Mutating a nanobody against a DsrE family protein

The target is a DsrE family protein from Sporomusaceae: MLKAVLHVDEPIKWQLTLANTENLIADVGLENVTLEIIANAAAVKIFGSTESEVASVIEKMKELSNHNVKIIACRNALRANAINEDTLPSYITVVPAGITRIIKKQSEGYSYVKP

The starting nanobody, numbered sequentially like the target, is: QVQLQESGGGLVQAGGSLRLSCAASGRTSSLYSMGWFRQAPGKEREFVAAVFLSLGFTYYADSVKGRFTISRDNAKNTVFLQMNSLKPEDTAVYYCAGLQKLRAIYFEESYDYWGKGTQVTVSS

Predicted complex (target, then binder):
């Protein structure tokens, strides 16, 4: 059983993060991994964007969450970027500090991946 | 609940091209991936190519990389396999397969739905 936390901290990295996720699924299957995607810093700006490229990323997040992949946003980052957490899709989990979640997951045996 | 129908097989000279199509019908919204496997006489069925239907990421067996291209239509009901620079060792029955779960795509046991196959014969 592979366990991984994918850390995205820049908006431009969302596509690469999803590509890495798709490659992992293709190779071993999602039933053989426990996966979290954690967004902090400027990466949370994706939730305030209306661009069409962003729409496909958001739809993929929804698909992954339906398969028990947790998608997590840092509250401090949302506030720093003036994004109201009440406007996020319901499947996004908000935590007080993304860095704390990343550290905790590694202490629980998750591999840290920064695309 | 999903039916897959291949088409486009035939006889072609080495170096030639063919384009296979696979049409999915039924509860096609349940599919996450579609792909192609092939079986040469006396051999096990082997992975050729697959596409995740949502974002369109594609994956290929090493033996076909650079020669074959998998794609999907806008409705995500049909996938295509463009086969270029065909070799006699590409001779096989090509099967379309559908994946209903986010499982590994390289193994035939991951796939839930199968077409009946279409023959591709590459003459030297």

Every structure and outcome here reflects how a prediction sees the interface, and none comes from the bench.

The starting design is the first incumbent, the best design so far, on which each variant is built. The first mutation is Y106W, in CDR3, where the binder's Tyr106 rests against the target's Ala26 and Asp27. The variant is strongly disfavored by the calculation. No reliable binding pose emerges, perhaps because the larger indole cannot fit against this stretch of helix.

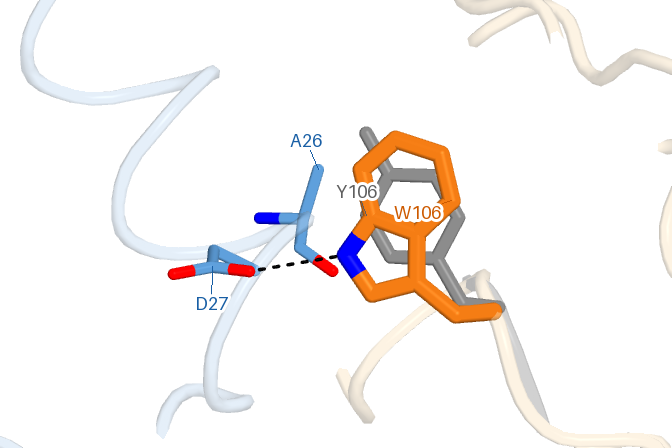
Y106W is shown beside target Ala26 and Asp27, with the old side chain in gray, the new one in orange and the target's residues in blue. Here and below, any dashes link polar atoms that lie close in one sampled model; the description keeps to bonds found in a majority of the models.

K101S shortens a CDR3 lysine that has no lasting contact with the target. Computed binding is essentially unchanged, and the incumbent stays. Serine makes no steady contact either, which may explain the indifference, although the binder's Tyr32 loses its hydrogen bond to target His67.

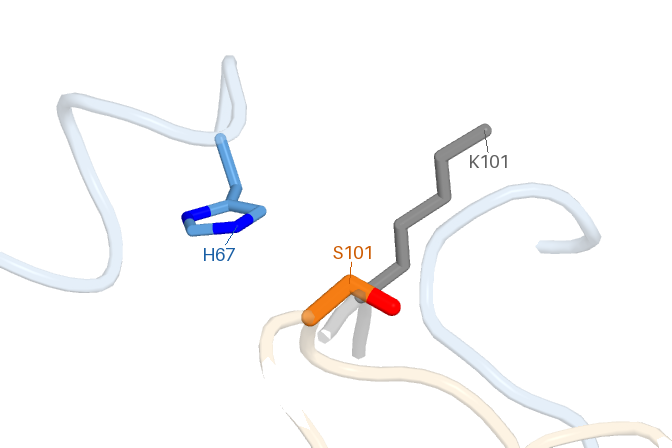
K101S is shown with target His67.

Y106F removes only the hydroxyl from the ring that lies on target Ala26 and Asp27. Computed binding falls sharply, and the nanobody can no longer be placed with confidence. The hydroxyl may matter near the acidic Asp27, but the modelled tyrosine shows no hydrogen bond to confirm this.

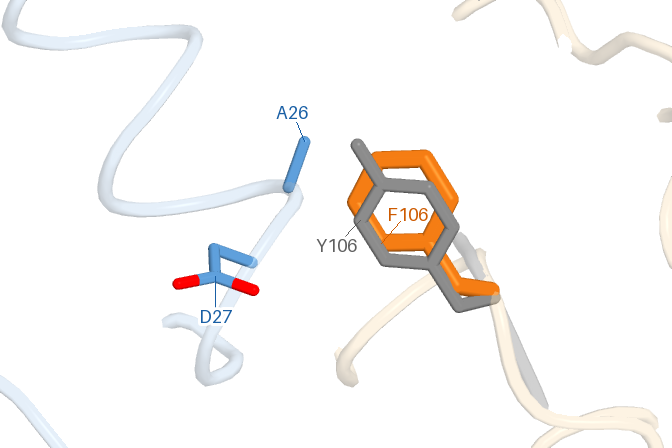
Y106F is shown with target Ala26 and Asp27.

R103Y puts an aromatic ring in place of a CDR3 arginine that only grazes target Ile25, Gly29 and Glu31. This variant ranks far lower and has no dependable pose. Such light contacts hardly explain the loss, though the arginine's positive charge may complement Glu31.

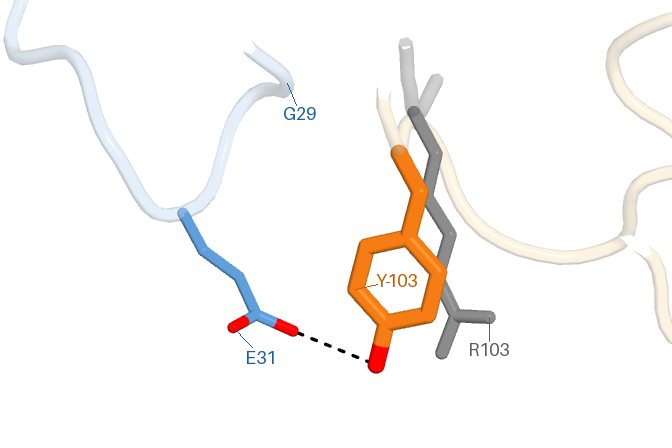
R103Y is shown with target Gly29 and Glu31.

R103H offers histidine at the same lightly touching position. It is predicted to diminish binding greatly, leaving the pose uncertain. Histidine is shorter than arginine and mostly neutral, so both results are consistent with a need for a long, positively charged side chain beside this target loop.

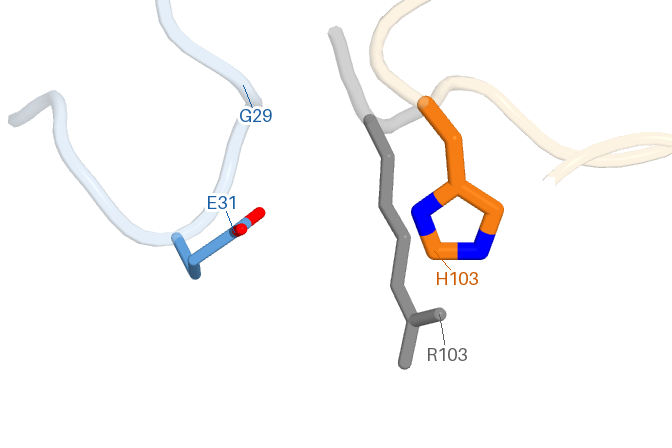
R103H is shown with target Gly29 and Glu31.

In CDR2, F52Y adds a hydroxyl to a ring that sits against target Glu22, Ile25 and Ala26. The calculation heavily disfavors it and finds no convincing pose. The patch is largely nonpolar, and the hydroxyl may crowd it or become buried without a hydrogen-bonding partner.

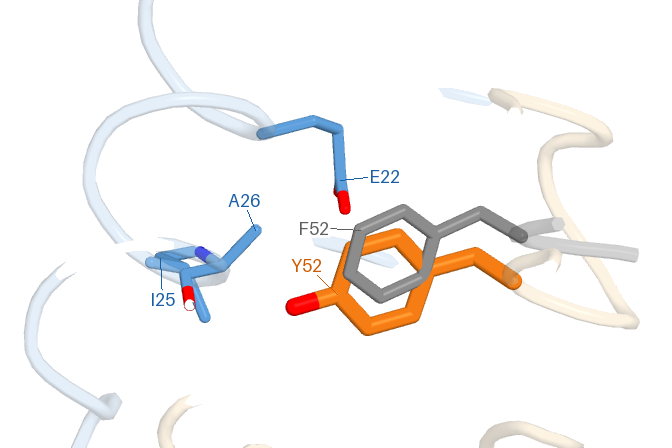
F52Y is shown with target Glu22, Ile25 and Ala26.

Y59R replaces a CDR2 tyrosine that hydrogen-bonds to the backbone of target Glu22 and to Asn23, while leaning on Asn23 and Ala26. The variant ranks about level with the incumbent, which is retained. Arg59 keeps a hydrogen bond to Asn23 and lies against Glu22, probably because it too is long and has a polar tip.

Other contacts shift with it. The binder's Ser54 gains a hydrogen bond to target His67, and its Leu55 reaches Glu63 and Leu64. Meanwhile, the binder's Tyr32 loses its packing on Glu63 and its bond to His67, and Phe52 leaves Glu22. These gains and losses appear to cancel.

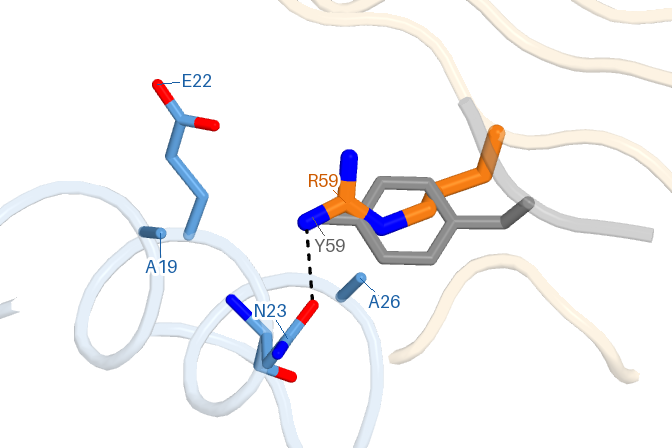
Y59R is shown with target Ala19, Glu22, Asn23 and Ala26.

Y32H alters CDR1, where Tyr32 touches target Glu63 and His67 and hydrogen-bonds to the latter. Computed binding goes far down, with no trustworthy pose. The lost hydrogen bond is an unlikely explanation, since K101S loses it at no apparent cost. An imidazole may simply be a poor neighbor for His67.

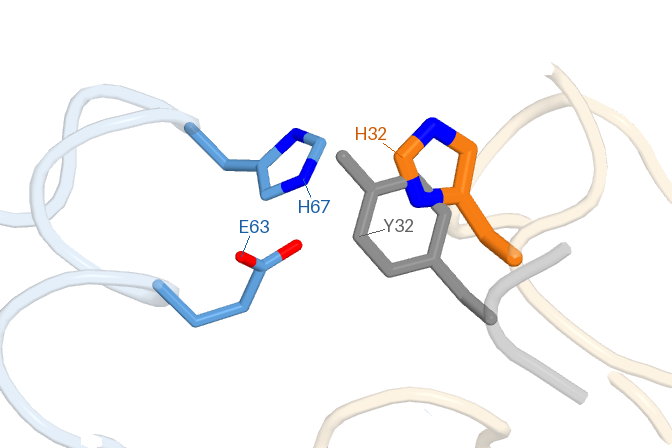
Y32H is shown with target Glu63 and His67.

Y106H puts a smaller, polar ring in place of the tyrosine on target Ala26 and Asp27. The variant ranks much lower, and its placement is unresolved. Histidine can form hydrogen bonds, but it probably cannot reproduce tyrosine's shape and reach.

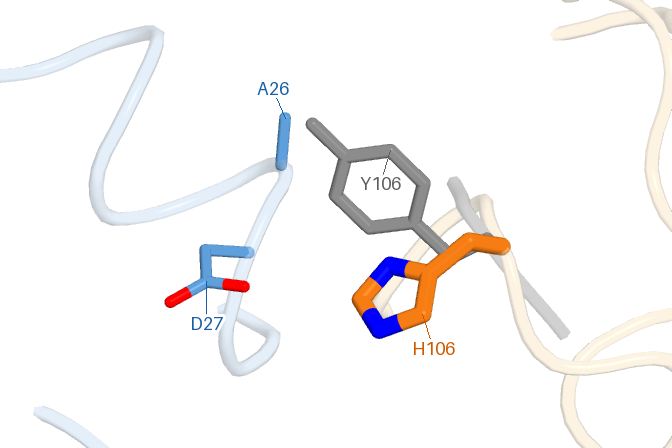
Y106H is shown with target Ala26 and Asp27.

Y59N substitutes a short amide for the tyrosine that contacts target Glu22, Asn23 and Ala26. A large drop in binding is predicted, and no clear pose remains. Asparagine is polar, but unlike the tolerated arginine it may be too short to reach Asn23.

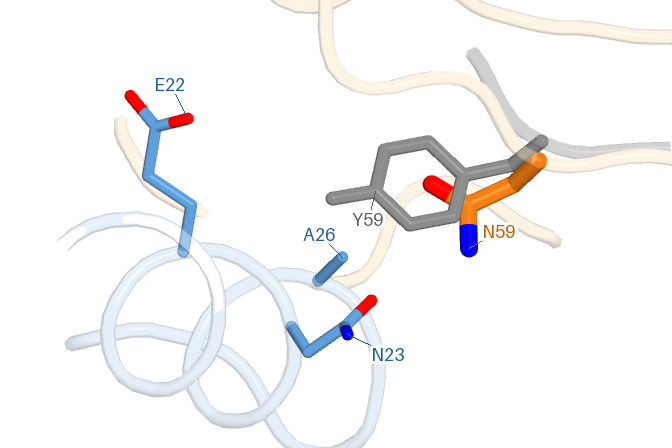
Y59N is shown with target Glu22, Asn23 and Ala26.

Y32T trades the CDR1 ring on target Glu63 and His67 for a small, branched side chain. The calculation strongly favors this variant, and it becomes the incumbent. Thr32 touches only His67, without the hydrogen bond. In CDR2, the binder's Ser54 now meets target Glu63, while Leu55 leaves target Leu18 and Ser56, settles against Glu22 and forms a backbone hydrogen bond to Lys60.

Removing the ring seems to let CDR2 seat better against the target's helices, which histidine, still a ring, may not allow. A residue can make good-looking contacts and yet hold its neighbors out of position.

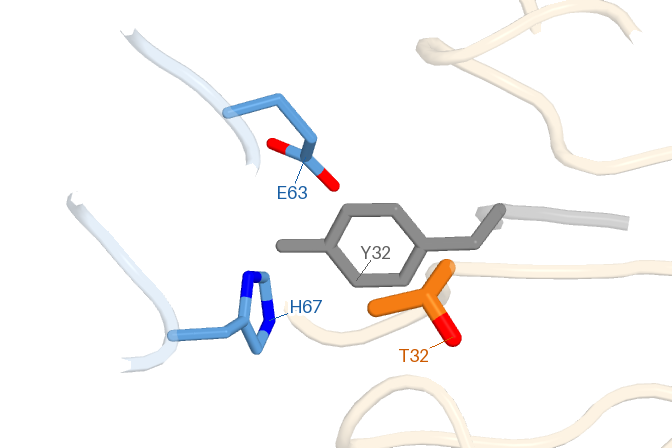
Y32T is shown with target Glu63 and His67.

On the Thr32 background, Y59L replaces a tyrosine that hydrogen-bonds to the backbone of target Glu22 and Asn23, bonds to the Asn23 side chain, and lies on Asn23 and Ala26. Computed binding drops steeply, and the complex has no settled arrangement. Leucine's side chain cannot hydrogen-bond. Taken with arginine and asparagine, this suggests that the position needs both length and a polar end.

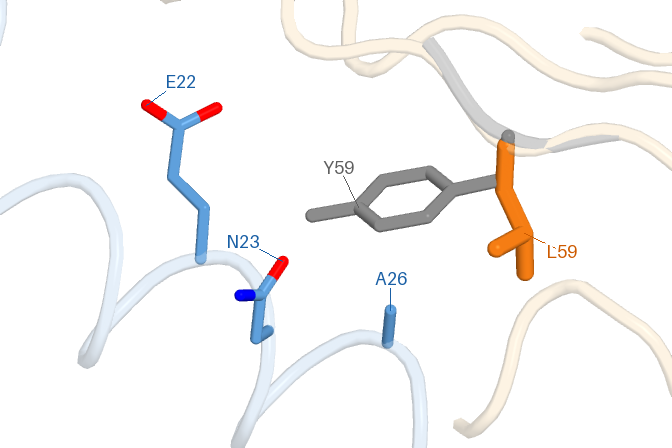
Y59L is laid onto the earlier design's pose, with target Glu22, Asn23 and Ala26.

Y106S keeps a hydroxyl but removes the ring that covers target Ala26 and Asp27. It is strongly disfavored by the calculation, which yields no credible pose. Since tryptophan, phenylalanine and histidine also rank far lower, the site seems to need tyrosine's particular combination of ring and hydroxyl.

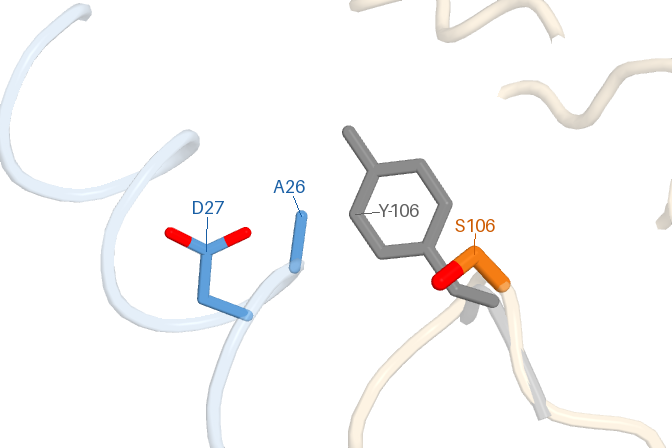
Y106S is laid onto the earlier design's pose, with target Ala26 and Asp27.

L55Q makes a CDR2 leucine polar. Leu55 nestles among target Glu22, Lys60, Glu63 and Leu64, with its backbone hydrogen-bonded to Lys60. The mutation is predicted to diminish binding severely, and the pose becomes unreliable. Although several of these neighbors are charged, their carbon stems and Leu64 probably form a greasy seat that suits leucine better than an amide.

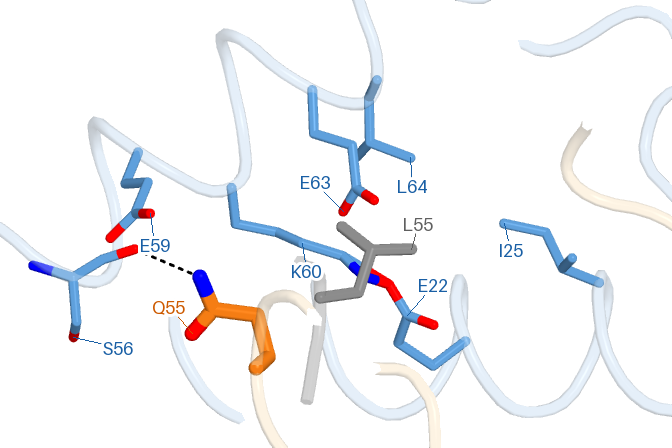
L55Q is shown with nearby target residues, including Glu22, Lys60, Glu63 and Leu64.

F52E swaps the ring on target Glu22, Ile25 and Ala26 for a carboxylate. The variant ranks far below the incumbent and cannot be positioned with any certainty. Glutamate gives up nonpolar surface and likely repels Glu22. As with tyrosine, a polar group seems unwelcome here.

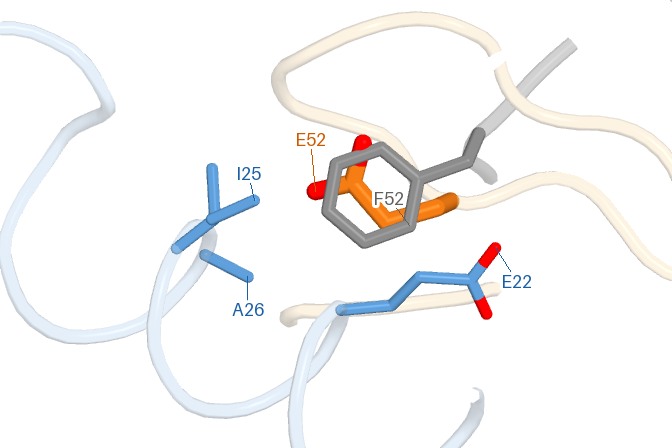
F52E is shown with target Glu22, Ile25 and Ala26.

I105V trims a carbon from a CDR3 isoleucine that touches target Ala26 and shares a backbone-to-backbone hydrogen bond with it. Computed binding goes up, and the variant becomes the incumbent, carrying Thr32 and Val105. Valine keeps both interactions, so the contacts do not explain the gain. The smaller branched side chain may simply fit more easily.

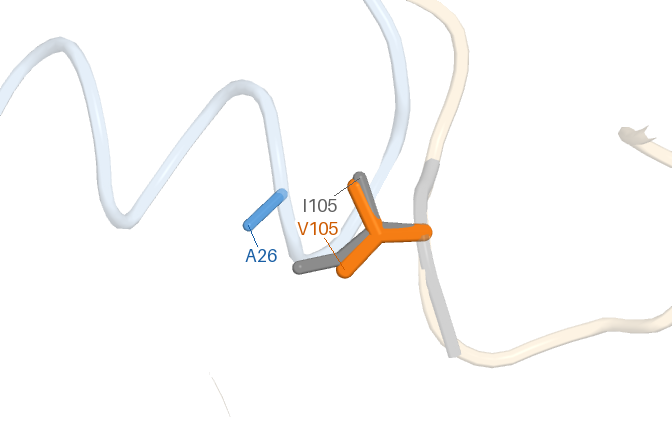
I105V is shown with target Ala26.

G56Y adds a large ring in CDR2, where the binder's Gly56 only brushes target Glu22. The variant ranks lower, so glycine stays. Tyr56 does gain a contact with target Lys60, but the loop may depend on glycine's backbone freedom, a cost that the added contact would not repay.

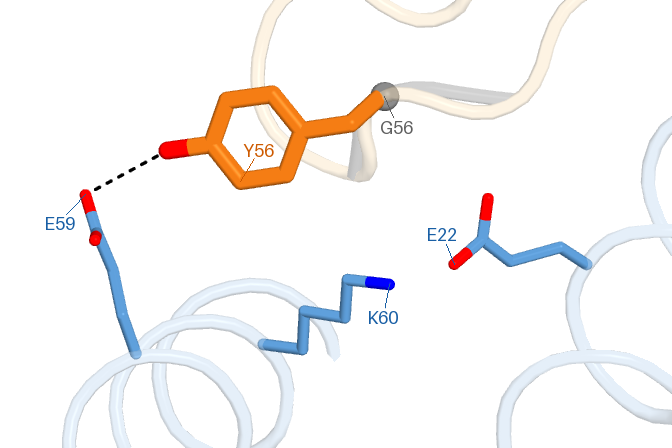
G56Y is shown with target Glu22, Glu59 and Lys60.

L55Q is now tried with Val105 in place. Leu55 still lies among target Glu22, Lys60, Glu63 and Leu64 and keeps its backbone bond to Lys60. The calculation again strongly disfavors glutamine and gives no firm pose. The agreement across backgrounds supports a local preference for a nonpolar side chain.

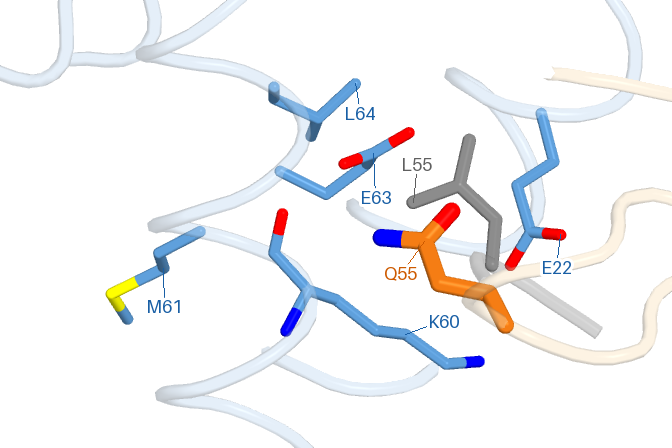
L55Q is laid onto the earlier design's pose, with target Glu22, Lys60, Met61, Glu63 and Leu64.

F57G removes the side chain of a CDR2 phenylalanine that rests on target Ala19 and Glu22 and hydrogen-bonds to Glu22 through its backbone. The mutation is predicted to boost binding, and the variant becomes the incumbent. Gly57 loses the packing but keeps the hydrogen bond. The backbone appears to be the useful part here, and glycine may let the loop adopt its shape with less strain.

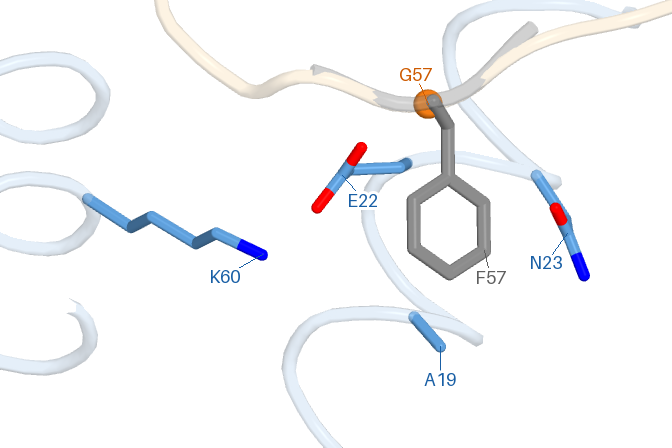
F57G is shown with target Ala19, Glu22, Asn23 and Lys60.

This variant, combining Y32T, I105V and F57G, is the best design overall. It ranks far higher than the start and has a confidently predicted interface. Its sequence is: QVQLQESGGGLVQAGGSLRLSCAASGRTSSLTSMGWFRQAPGKEREFVAAVFLSLGGTYYADSVKGRFTISRDNAKNTVFLQMNSLKPEDTAVYYCAGLQKLRAVYFEESYDYWGKGTQVTVSS

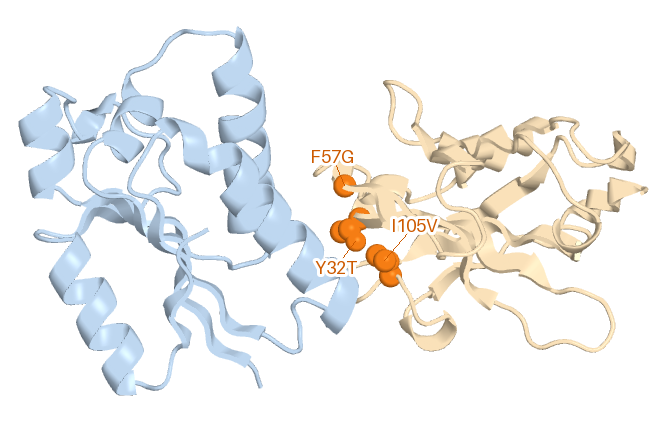
The whole final complex is shown with the target in pale blue, the binder in pale orange and the side chains that differ from the start as orange spheres.

On this target, the predictions favor a binder that covers the helical stretch from Glu22 to Val28, the adjoining loop through Glu31, and the helix bearing Lys60, Glu63, Leu64 and His67. In the binder's CDR2, they favor nonpolar side chains at Phe52, over target Ile25 and Ala26, and at Leu55, against Lys60 and Leu64. Position 59 appears to need a long hydrogen-bonding side chain that reaches target Asn23, either tyrosine or, on the starting background, arginine.

In CDR3, the predictions favor Tyr106 over target Ala26 and Asp27, and Arg103, which lies against Glu31 in the final model. The binder's Leu102 and Val105 make backbone hydrogen bonds to target Leu30 and Ala26, respectively, and Leu102 also contacts Ile25 and His67. Leu102 is never varied, nor are the binder's Ser54 and Ala104, which touch target Glu63 and Val28, so their preferences remain open.

Elsewhere the calculation prefers small residues: threonine at binder position 32, valine at 105, and glycine at 56 and 57. Thr32 is not among the final model's steady contacts, which suggests that it helps by making room. The predictions argue against polar groups at 52 and 55, short or purely nonpolar side chains at 59, rings at 32, 56 and 103, and every tested replacement for Tyr106.